The starting design was an antibody Fv that sat against a largely helical surface of a bacterial zinc transporter, with loops from both VH and VL in contact. All structures and effects on binding described here were predictions, obtained by scoring modelled interfaces rather than by experiment.

Target sequence: MTNHEHSHNHDHSHSHTHEHSHEHSHEQGQEMTLEQKLTTLLSHWIGHNDSHKDNYLSWAGKAKDAGLIDMASFLEQAGSLSQEVTQKLEEALKQVKG

Starting design: VH: EVQLQQPGPVLVKPGPSVKISCKASGFTFTDYDMHWVKQSHGKSLEWIGLVYPSDGIAYYNQQFKGKATLTVDTSSSTAYMDLNSLTSEDSAVYYCTRFNALLGLFDVWGTGTTVTVSS VL: QIVLTQSPALMAASPGEKVTITCSVSSSDLLNLLHWYQQKSETSPKPWIYGISNLASGVPVRFSGSGSGTSYSLTISSMEAEDAATYYCQQTLRRPFTFGGGTKLEIK

Folding the sequences together gives this model.
């Protein structure tokens, strides 16, 4: 997963998981455990989600300046909910023992 | 063959701006975040920031806010970095690089563009 | 921001010697988000070791990575001439992503 979430693209590298080696090989060369993959993804998701939150809040400010008060309020709520998502992702990341 | 192609060396005067391209090939451009890194005179590497090609949102290291602008053109699979208000301190090699979110690392690096700012 | 400190900044080793390069973190556990890059003169950095201990494609098995918490290392079990390069550690746990200052390894 490439791209992030696990089931569609790539990582590509999705394509690396089994070498058509029906005869023989294990996936031991893959090397990352599920916990390590989740740790990597959580770190990435936290960063990306914070960027979305900042974007919603920035546009909420622009909407308020333009007199679109109800739209601005919903954008502020979207920002608040996104912060809660980040908090849950951070809580998940703290479960990694290390 | 996965590649990130950058232009060769550029020589510019202080004051104006320069825009450096990073042409991606061999992979689905919108699946990977594009990052930029500065290397001054063969020394330490500094992270400039990134752009998410899927939605165009950029994030900057605070040291480079106002100095660098990162954009993408998904129709040409090209990332761009614009450096403004050039001074000699901007002389460096600049790399674009692809971030592999599953592995958590920069798995493909561009060829590098040496920018020389001289009076 | 997370500061990475590499040691030594410069070293030399004879063929066959064991080499260890260290990367220390100022204040936090990097989990598995510590990586190493090799850079030779006039070329781009190359992924070398990722996730602490996984060798990138094509990296000789004489290289290994280890560490946890705030101290990490790259080890070459037996130095070869082609290993002369500068090595950088990097963390990708938190933005801004940061690199160590580099260790230049020369062959004697």
């Amino acid at each position: 997963m490439t791209n992030h979430e696990h089931s569609h693209n790539h990582d590509h590298s999705h394509s690396h998981t089994h070498e058509h080696s029906h005869e023989h090989s294990h996936e031991q060369g893959q090397e990352m455990t599920l916990e390590q993959k989740l740790t990597t993804l959580l770190s990435h998701w936290i960063g990306h989600n914070d960027s979305h939150k900042d974007n919603y809040l920035s546009w909420a400010g622009k909407a308020k300046d333009a007199g679109l008060i109800d739209m601005a309020s919903f954008l502020e709520q979207a920002g608040s909910l996104s912060q809660e998502v980040t908090q849950k992702l951070e809580e998940a990341l703290k479960q990694v023992k290390g | 063959e996965v590649q990130l192609q950058q232009p060769g060396p550029v020589l510019v005067k202080p004051g104006p701006s320069v825009k450096i391209s990073c042409k991606a090939s061999g992979f689905t451009f919108t699946d990977y975040d594009m990052h930029w890194v500065k290397q001054s005179h063969g020394k330490s590497l500094e992270w400039i920031g990134l752009v998410y090609p899927s939605d165009g949102i950029a994030y900057y290291n605070q040291q480079f806010k106002g100095k660098a602008t990162l954009t993408v053109d998904t129709s040409s699979s090209t990332a761009y970095m614009d450096l403004n208000s050039l001074t000699s301190e901007d002389s460096a090699v600049y790399y674009c690089t692809r971030f592999n979110a599953l592995l958590g690392l920069f798995d493909v690096w561009g060829t590098g563009t040496t920018v020389t700012v001289s009076s | 921001q997370i500061v990475l400190t590499q040691s030594p900044a410069l070293m030399a080793a004879s063929p066959g010697e064991k080499v260890t390069i260290t990367c220390s973190v100022s204040s936090s556990d990097l989990l598995n988000l510590l990586h190493w890059y090799q850079q030779k003169s006039e070329t781009s950095p190359k992924p070398w070791i990722y996730g602490i201990s996984n060798l990138a494609s094509g990296v000789p098995v004489r290289f290994s990575g280890s560490g946890s918490g705030t101290s990490y290392s790259l080890t070459i079990s037996s130095m070869e001439a082609e290993d002369a390069a500068t090595y950088y550690c990097q963390q990708t746990l938190r933005r801004p992503f940061t690199f160590g200052g580099g260790t230049k390894l020369e062959i004697k």

With each chain numbered sequentially rather than by an antibody scheme, VH Tyr52, Asp55 and Ile57 in CDR-H2 covered target His48, His52 and Asn55, while CDR-H3 lay against target Lys37, Leu41 and His44. CDR-L1 rested on target Gln36, Thr39, Thr40 and Leu93. CDR-L3 supplied hydrogen bonds to target Ser43, Gly47 and Ser51 and a salt bridge to target Glu90. Each variant was made from the best design so far, the template, and compared with it.

The first mutation, VH L102K, replaced a CDR-H3 leucine that lay against target Lys37 and Leu41. The variant was superior by the score and became the template. The pose shifted and VH Tyr52 gained contact with target Ser51, but the lysine itself only grazed target Glu5, His16, Met32 and Thr40. Its own contacts did not explain the gain.

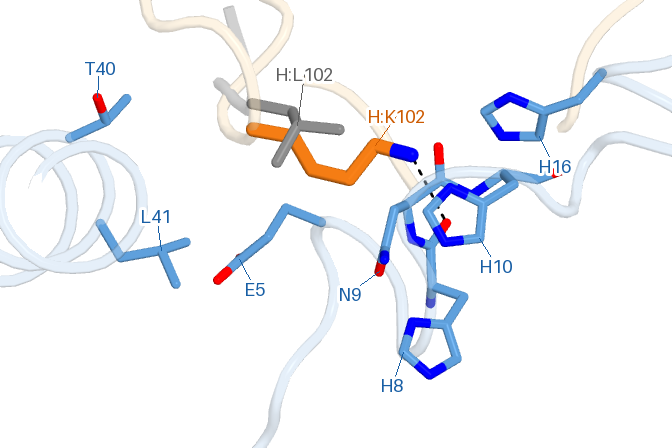
VH L102K, with the old side chain in gray, the new one in orange, and target residues including Glu5, His16, Thr40 and Leu41 in blue. Dashes in these pictures mark polar contacts in a single prediction; the text follows the consensus of the predictions, so the two can differ.

VL L93Y changed a CDR-L3 leucine whose backbone was hydrogen-bonded to target Ser43. The result was inferior by the score. Tyrosine kept that bond and reached target Leu93, but the Fv adopted a different pose, suggesting that the ring could not be accommodated in the existing arrangement.

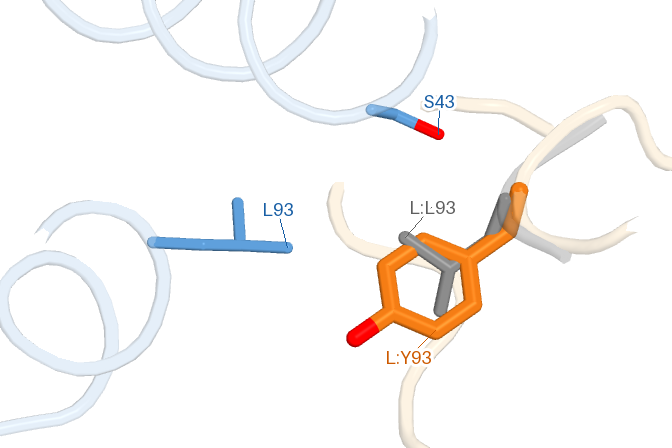
VL L93Y with target Ser43 and Leu93.

The next variant combined VH Y52E, VH R98E and VL L93V. VH Tyr52 had rested on target His48 and Ser51, VH Arg98 in CDR-H3 had no consistent target contact, and VL Leu93 had its backbone bond to target Ser43. By the score, this combination was far inferior, and no reliable pose emerged. Losing the aromatic ring or adding negative charge may have been responsible, but the effects could not be separated.

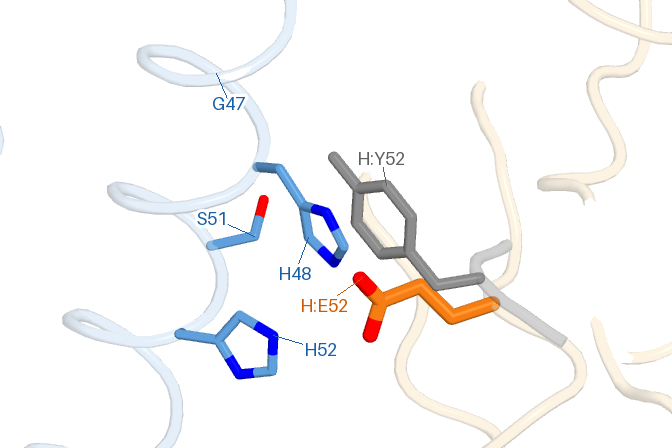
VH Y52E, superimposed on the template's pose, with target Gly47, His48, Ser51 and His52.

VH Y59S, at a CDR-H2 tyrosine that merely brushed target Ser51, was paired with VL L93D, at the leucine bonded to target Ser43. The pair proved far inferior to the template and could not be placed confidently on the target. A carboxylate near the hydrophobic target Leu93 was one plausible cause, and loss of the tyrosine's bulk another.

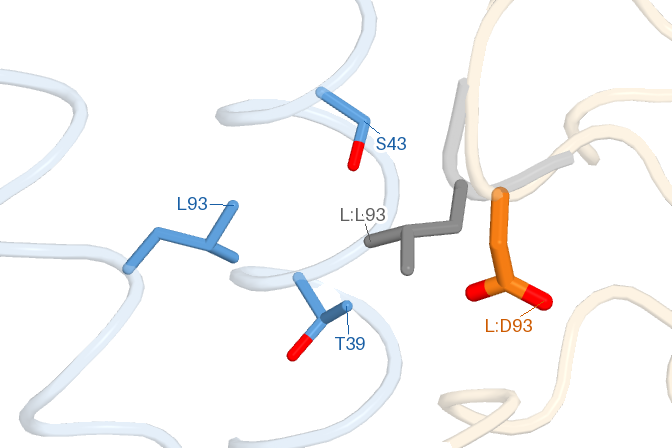
VL L93D with target Thr39, Ser43 and Leu93.

VL L93I exchanged the same leucine, with its main-chain bond to target Ser43, for an isomer. The variant was inferior by the score. Isoleucine preserved the bond and touched target Leu93, and in the shifted pose VH Tyr52 formed a hydrogen bond to target Ser51. These contacts did not account for the decline, although branching nearer the backbone may have suited the loop less well.

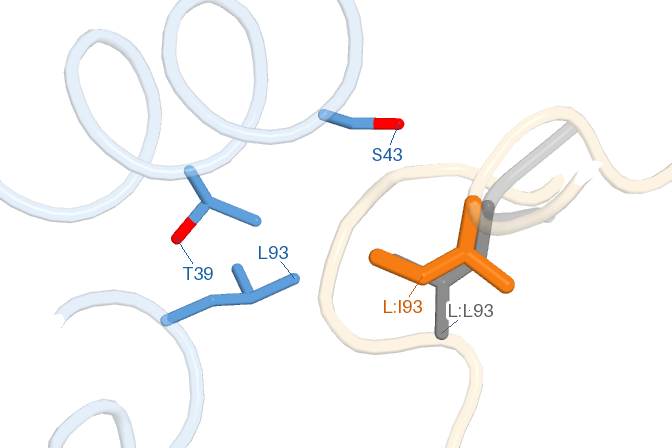
VL L93I with target Thr39, Ser43 and Leu93.

VH Y52N, VH Y59H and VL R94W were introduced together. VH Tyr52 had lain against target His48 and Ser51, VH Tyr59 had skimmed that serine, and VL Arg94 had formed the salt bridge with target Glu90. The score placed this variant far below the template, and its pose was uncertain. Removing an aromatic contact and a charge pair at once probably deprived both chains of support.

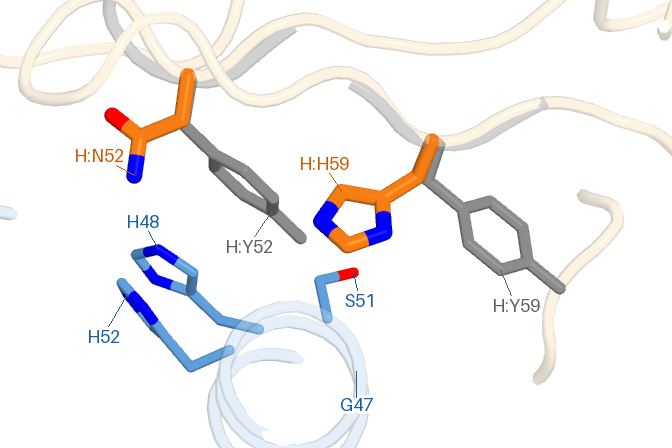
VH Y52N and Y59H, superimposed on the template's pose, with target Gly47, His48, Ser51 and His52.

Another variant carried VH D55N, VH I57N and VL T92R. VH Asp55 had hydrogen-bonded to target His52, VH Ile57 had covered target His52 and Asn55, and the backbone of VL Thr92 had bonded to target Ser43. It was far inferior by the score, with no dependable pose. CDR-H2 may have needed its acidic and hydrophobic side chains beside the histidine, though a long arginine in CDR-L3 could also have interfered.

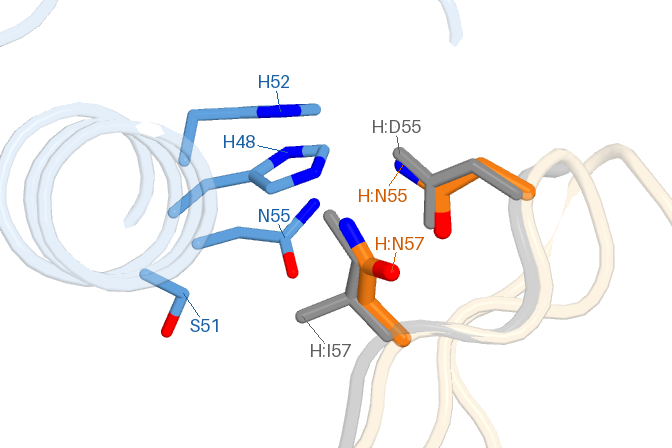
VH I57N and D55N, superimposed on the template's pose, with target His48, Ser51, His52 and Asn55.

VL L31K and VL N54Y altered a CDR-L1 leucine in contact with target Thr39 and Leu93 and a CDR-L2 asparagine that scarcely reached target Gln30 and Met32. Superior by the score, this variant became the template. The lysine retained the leucine's contacts, presumably through its methylene groups, and also met target Val96 and hydrogen-bonded to its backbone. The tyrosine spread over target Gln30, Glu31, Met32 and Gln36, bonding to the last, while VL Tyr50 settled against target Met32 as the pose shifted. Longer reach at both positions probably helped, but neither mutation was tested alone.

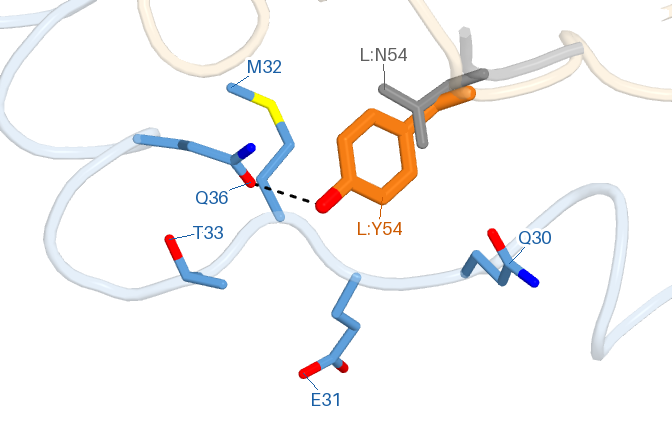
VL N54Y with target Gln30, Glu31, Met32, Thr33 and Gln36.

VH I57L, A101P and K102I followed. In the template, VH Ile57 touched target His52 and Asn55, VH Ala101 touched target His44, and the backbones of VH Ala101 and Lys102 bonded to target Thr40. The combination was superior by the score and was carried forward. Those contacts all survived, the leucine added target Ser51, and the isoleucine restored packing against target Lys37 and Leu41. VH Asp55 also gained a hydrogen bond to target His48. Fuller nonpolar contact along the helix, perhaps with a loop stiffened by proline, was a likely explanation for the joint effect.

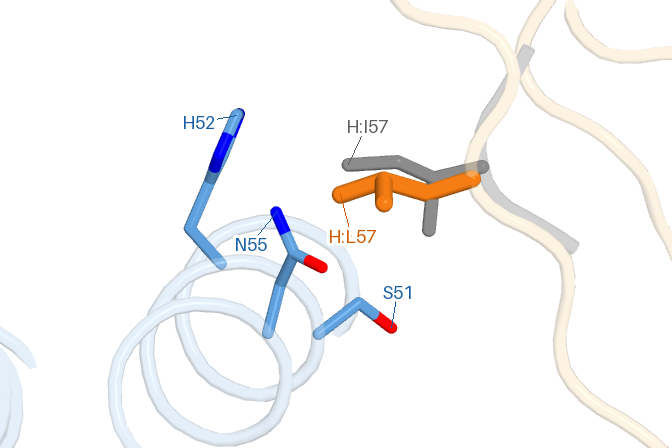
VH I57L with target Ser51, His52 and Asn55.

VL L33F put an aromatic ring in place of a CDR-L1 leucine that rested on target Thr40. This single mutation left the design far inferior by the score. Phenylalanine touched target Thr39, Thr40 and Ser43, but the pose moved, and VL Lys31 lost its packing with target Thr39 and Leu93 and its bond to target Val96. The ring apparently acted as a wedge, gaining contacts at its neighbor's expense.

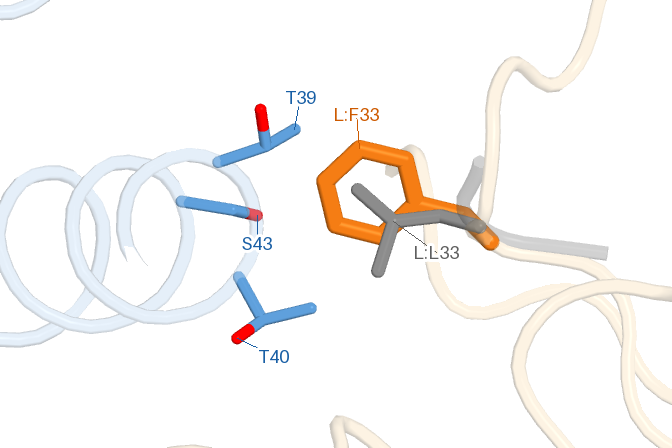
VL L33F with target Thr39, Thr40 and Ser43.

VH D33N was then combined with VL Y54E. The CDR-H1 aspartate had hydrogen-bonded to target His44, and the tyrosine had covered target Gln30 to Met32 and Gln36, bonding to that Gln36 and to the backbone of target Glu31. The outcome was far inferior by the score. In a shifted pose, the asparagine hardly met target His44, the glutamate retained only target Gln30, and CDR-H3 lost contacts with target Lys37, Thr40 and His44. Both the lost histidine bond and the lost aromatic surface could have contributed.

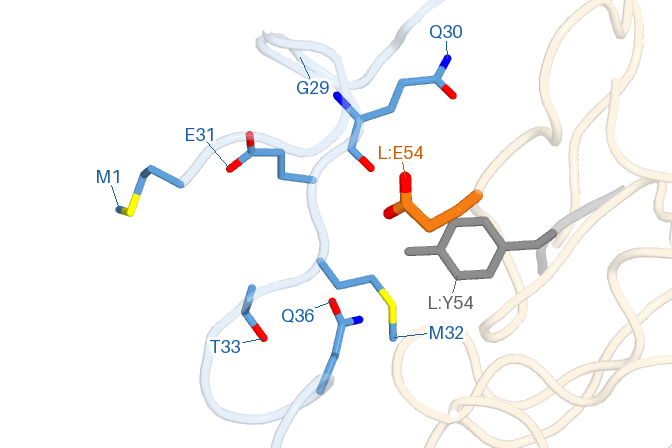
VL Y54E with target residues including Gln30, Glu31, Met32 and Gln36.

VH D33H, P101H and L103P replaced, respectively, the aspartate bonded to target His44, the proline that engaged target Thr40 and His44, and a CDR-H3 leucine in glancing contact with target Met32 and Thr40. Against the template, the variant was far inferior. VH His33 lay against target His48, VH His101 added target Leu41, and VH Pro103 met target Met32. However, the hydrogen bonds from VH Tyr52 and Asp55 to the target's His48 and His52 region disappeared, and the new packing seemingly did not compensate.

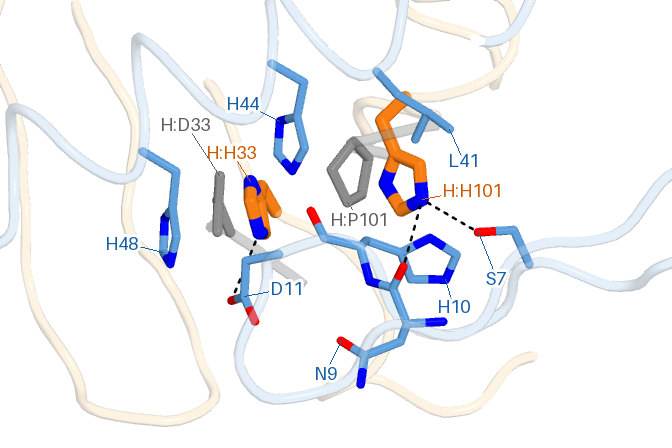
VH P101H and D33H with target residues including Leu41, His44 and His48.

VH D33E, F99R and L103E changed the aspartate bonded to target His44, a CDR-H3 phenylalanine lying against the same histidine, and the leucine near target Met32 and Thr40. This set was superior by the score and became the template. VH Glu33 both bonded to and packed against target His44, VH Arg99 bonded to target Ser43, and VH Glu103 remained peripheral. VH Tyr52 also reached target His44, although VH Pro101 lost its contacts and VL Asn32 its bond to target Gln36. The longer acid and the new hydrogen-bond donor may have suited this polar patch, but their shares were unresolved.

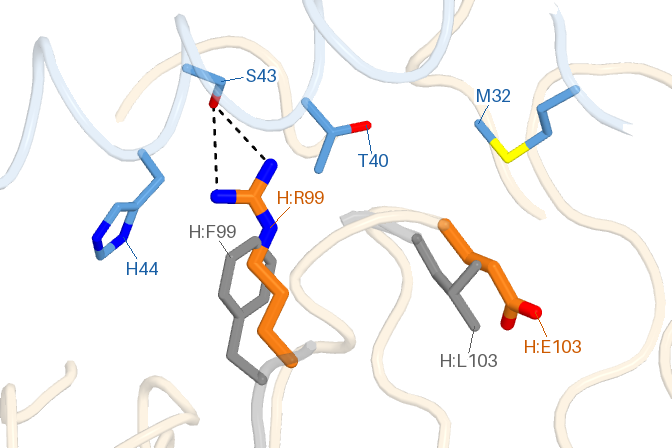
VH L103E and F99R with target Met32, Thr40, Ser43 and His44.

VH L57F and VL Y50D affected the leucine covering target Ser51, His52 and Asn55 and the framework tyrosine against target Met32. By the score, the pair was far inferior. Phenylalanine lost target Ser51, aspartate barely reached target Met32, and the shifted pose lacked the bonds from VH Arg99 to target Ser43 and from VL Tyr54 to target Glu31. A small charged group was probably a poor partner for methionine, and the added bulk in CDR-H2 may have compounded the problem.

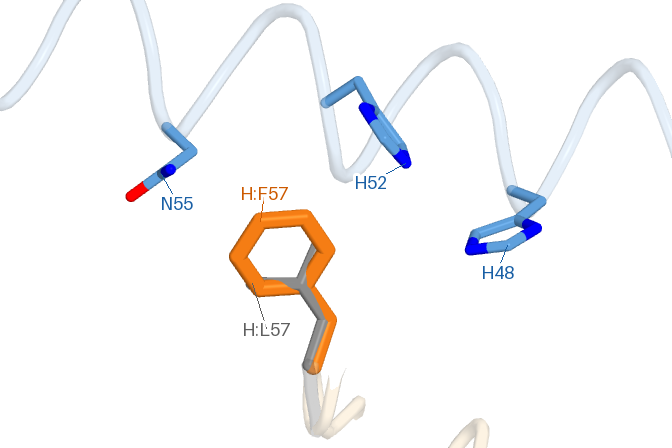
VH L57F, with the template superimposed on the new pose, beside target His48, His52 and Asn55.

VH I102M, VH G104T and VL K31Y came together. VH Ile102 had touched target Lys37 and bonded through its backbone to target Thr40, which VH Gly104 only grazed. VL Lys31 had contacted target Thr39, Leu93 and Val96, bonding to the valine's backbone. The variant was inferior by the score. Methionine moved to target Leu41, threonine met target Met32 and Thr40, and tyrosine kept the lysine's packing without its hydrogen bond. As the pose shifted, VH Tyr52 and Arg99 also lost hydrogen bonds, suggesting an unfavorable exchange of polar contacts for packing.

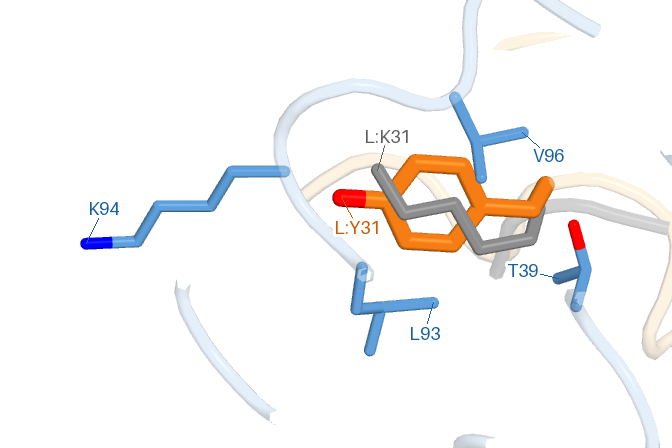
VL K31Y, with the template superimposed on the new pose, beside target Thr39, Leu93, Lys94 and Val96.

VH I102L changed only the isoleucine that engaged target Lys37 and Thr40. It was about equivalent by the score, and the template was retained. Leucine kept both interactions and added target Leu41, while VH Glu103 gained target Met32 and VL Asn32 lost target Thr39. The position appeared to accept either isomer.

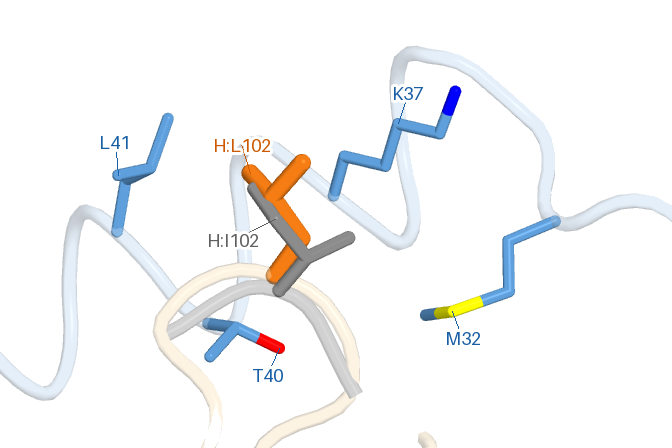
VH I102L with target Met32, Lys37, Thr40 and Leu41.

The best design therefore carried VH D33E, I57L, F99R, A101P, L102I and L103E, with VL L31K and N54Y. It was far superior to the start by the score, and its interface was modelled with confidence.

Final design: VH: EVQLQQPGPVLVKPGPSVKISCKASGFTFTDYEMHWVKQSHGKSLEWIGLVYPSDGLAYYNQQFKGKATLTVDTSSSTAYMDLNSLTSEDSAVYYCTRRNPIEGLFDVWGTGTTVTVSS VL: QIVLTQSPALMAASPGEKVTITCSVSSSDLKNLLHWYQQKSETSPKPWIYGISYLASGVPVRFSGSGSGTSYSLTISSMEAEDAATYYCQQTLRRPFTFGGGTKLEIK

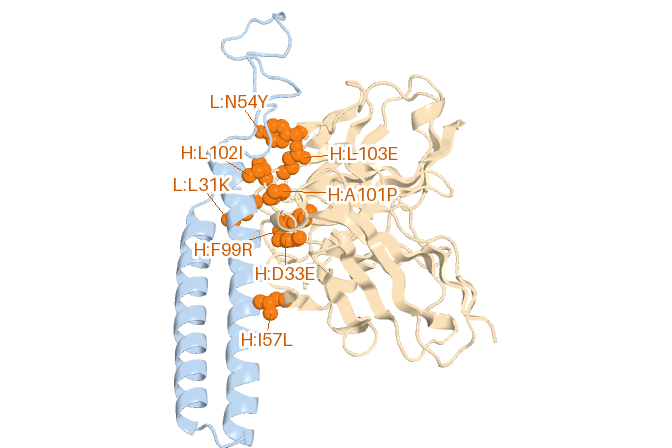
The final complex, with the target in pale blue, the Fv in pale orange and the side chains that differed from the start as orange spheres.

Along the target's histidine-bearing helix, the predictions favored acidic side chains at VH 33 and 55 to bond with target His44, His48 and His52, supported by tyrosine at VH 52 and an aliphatic residue at VH 57. The preferred design met target Ser43 with VH Arg99 and the backbone of VL Thr92 and Leu93, and used VL Arg94 for target Glu90 and VL Arg95 for target Gly47 and Ser51. Elsewhere, the predictions favored tyrosines at VL 50 and 54 around target Met32, lysine at VL 31 reaching target Val96, and isoleucine or leucine at VH 102 beside target Lys37. Many of these preferences rested on grouped mutations.

The clearest changes to avoid were phenylalanine at VL 33 and tyrosine or isoleucine at VL 93, where leucine was preferred even though the replacements touched more of the target. Combinations that removed the contacting tyrosines or the acids facing the histidines were also disfavored. Added contact generally improved predicted binding only when most of the surrounding hydrogen bonds and packing survived.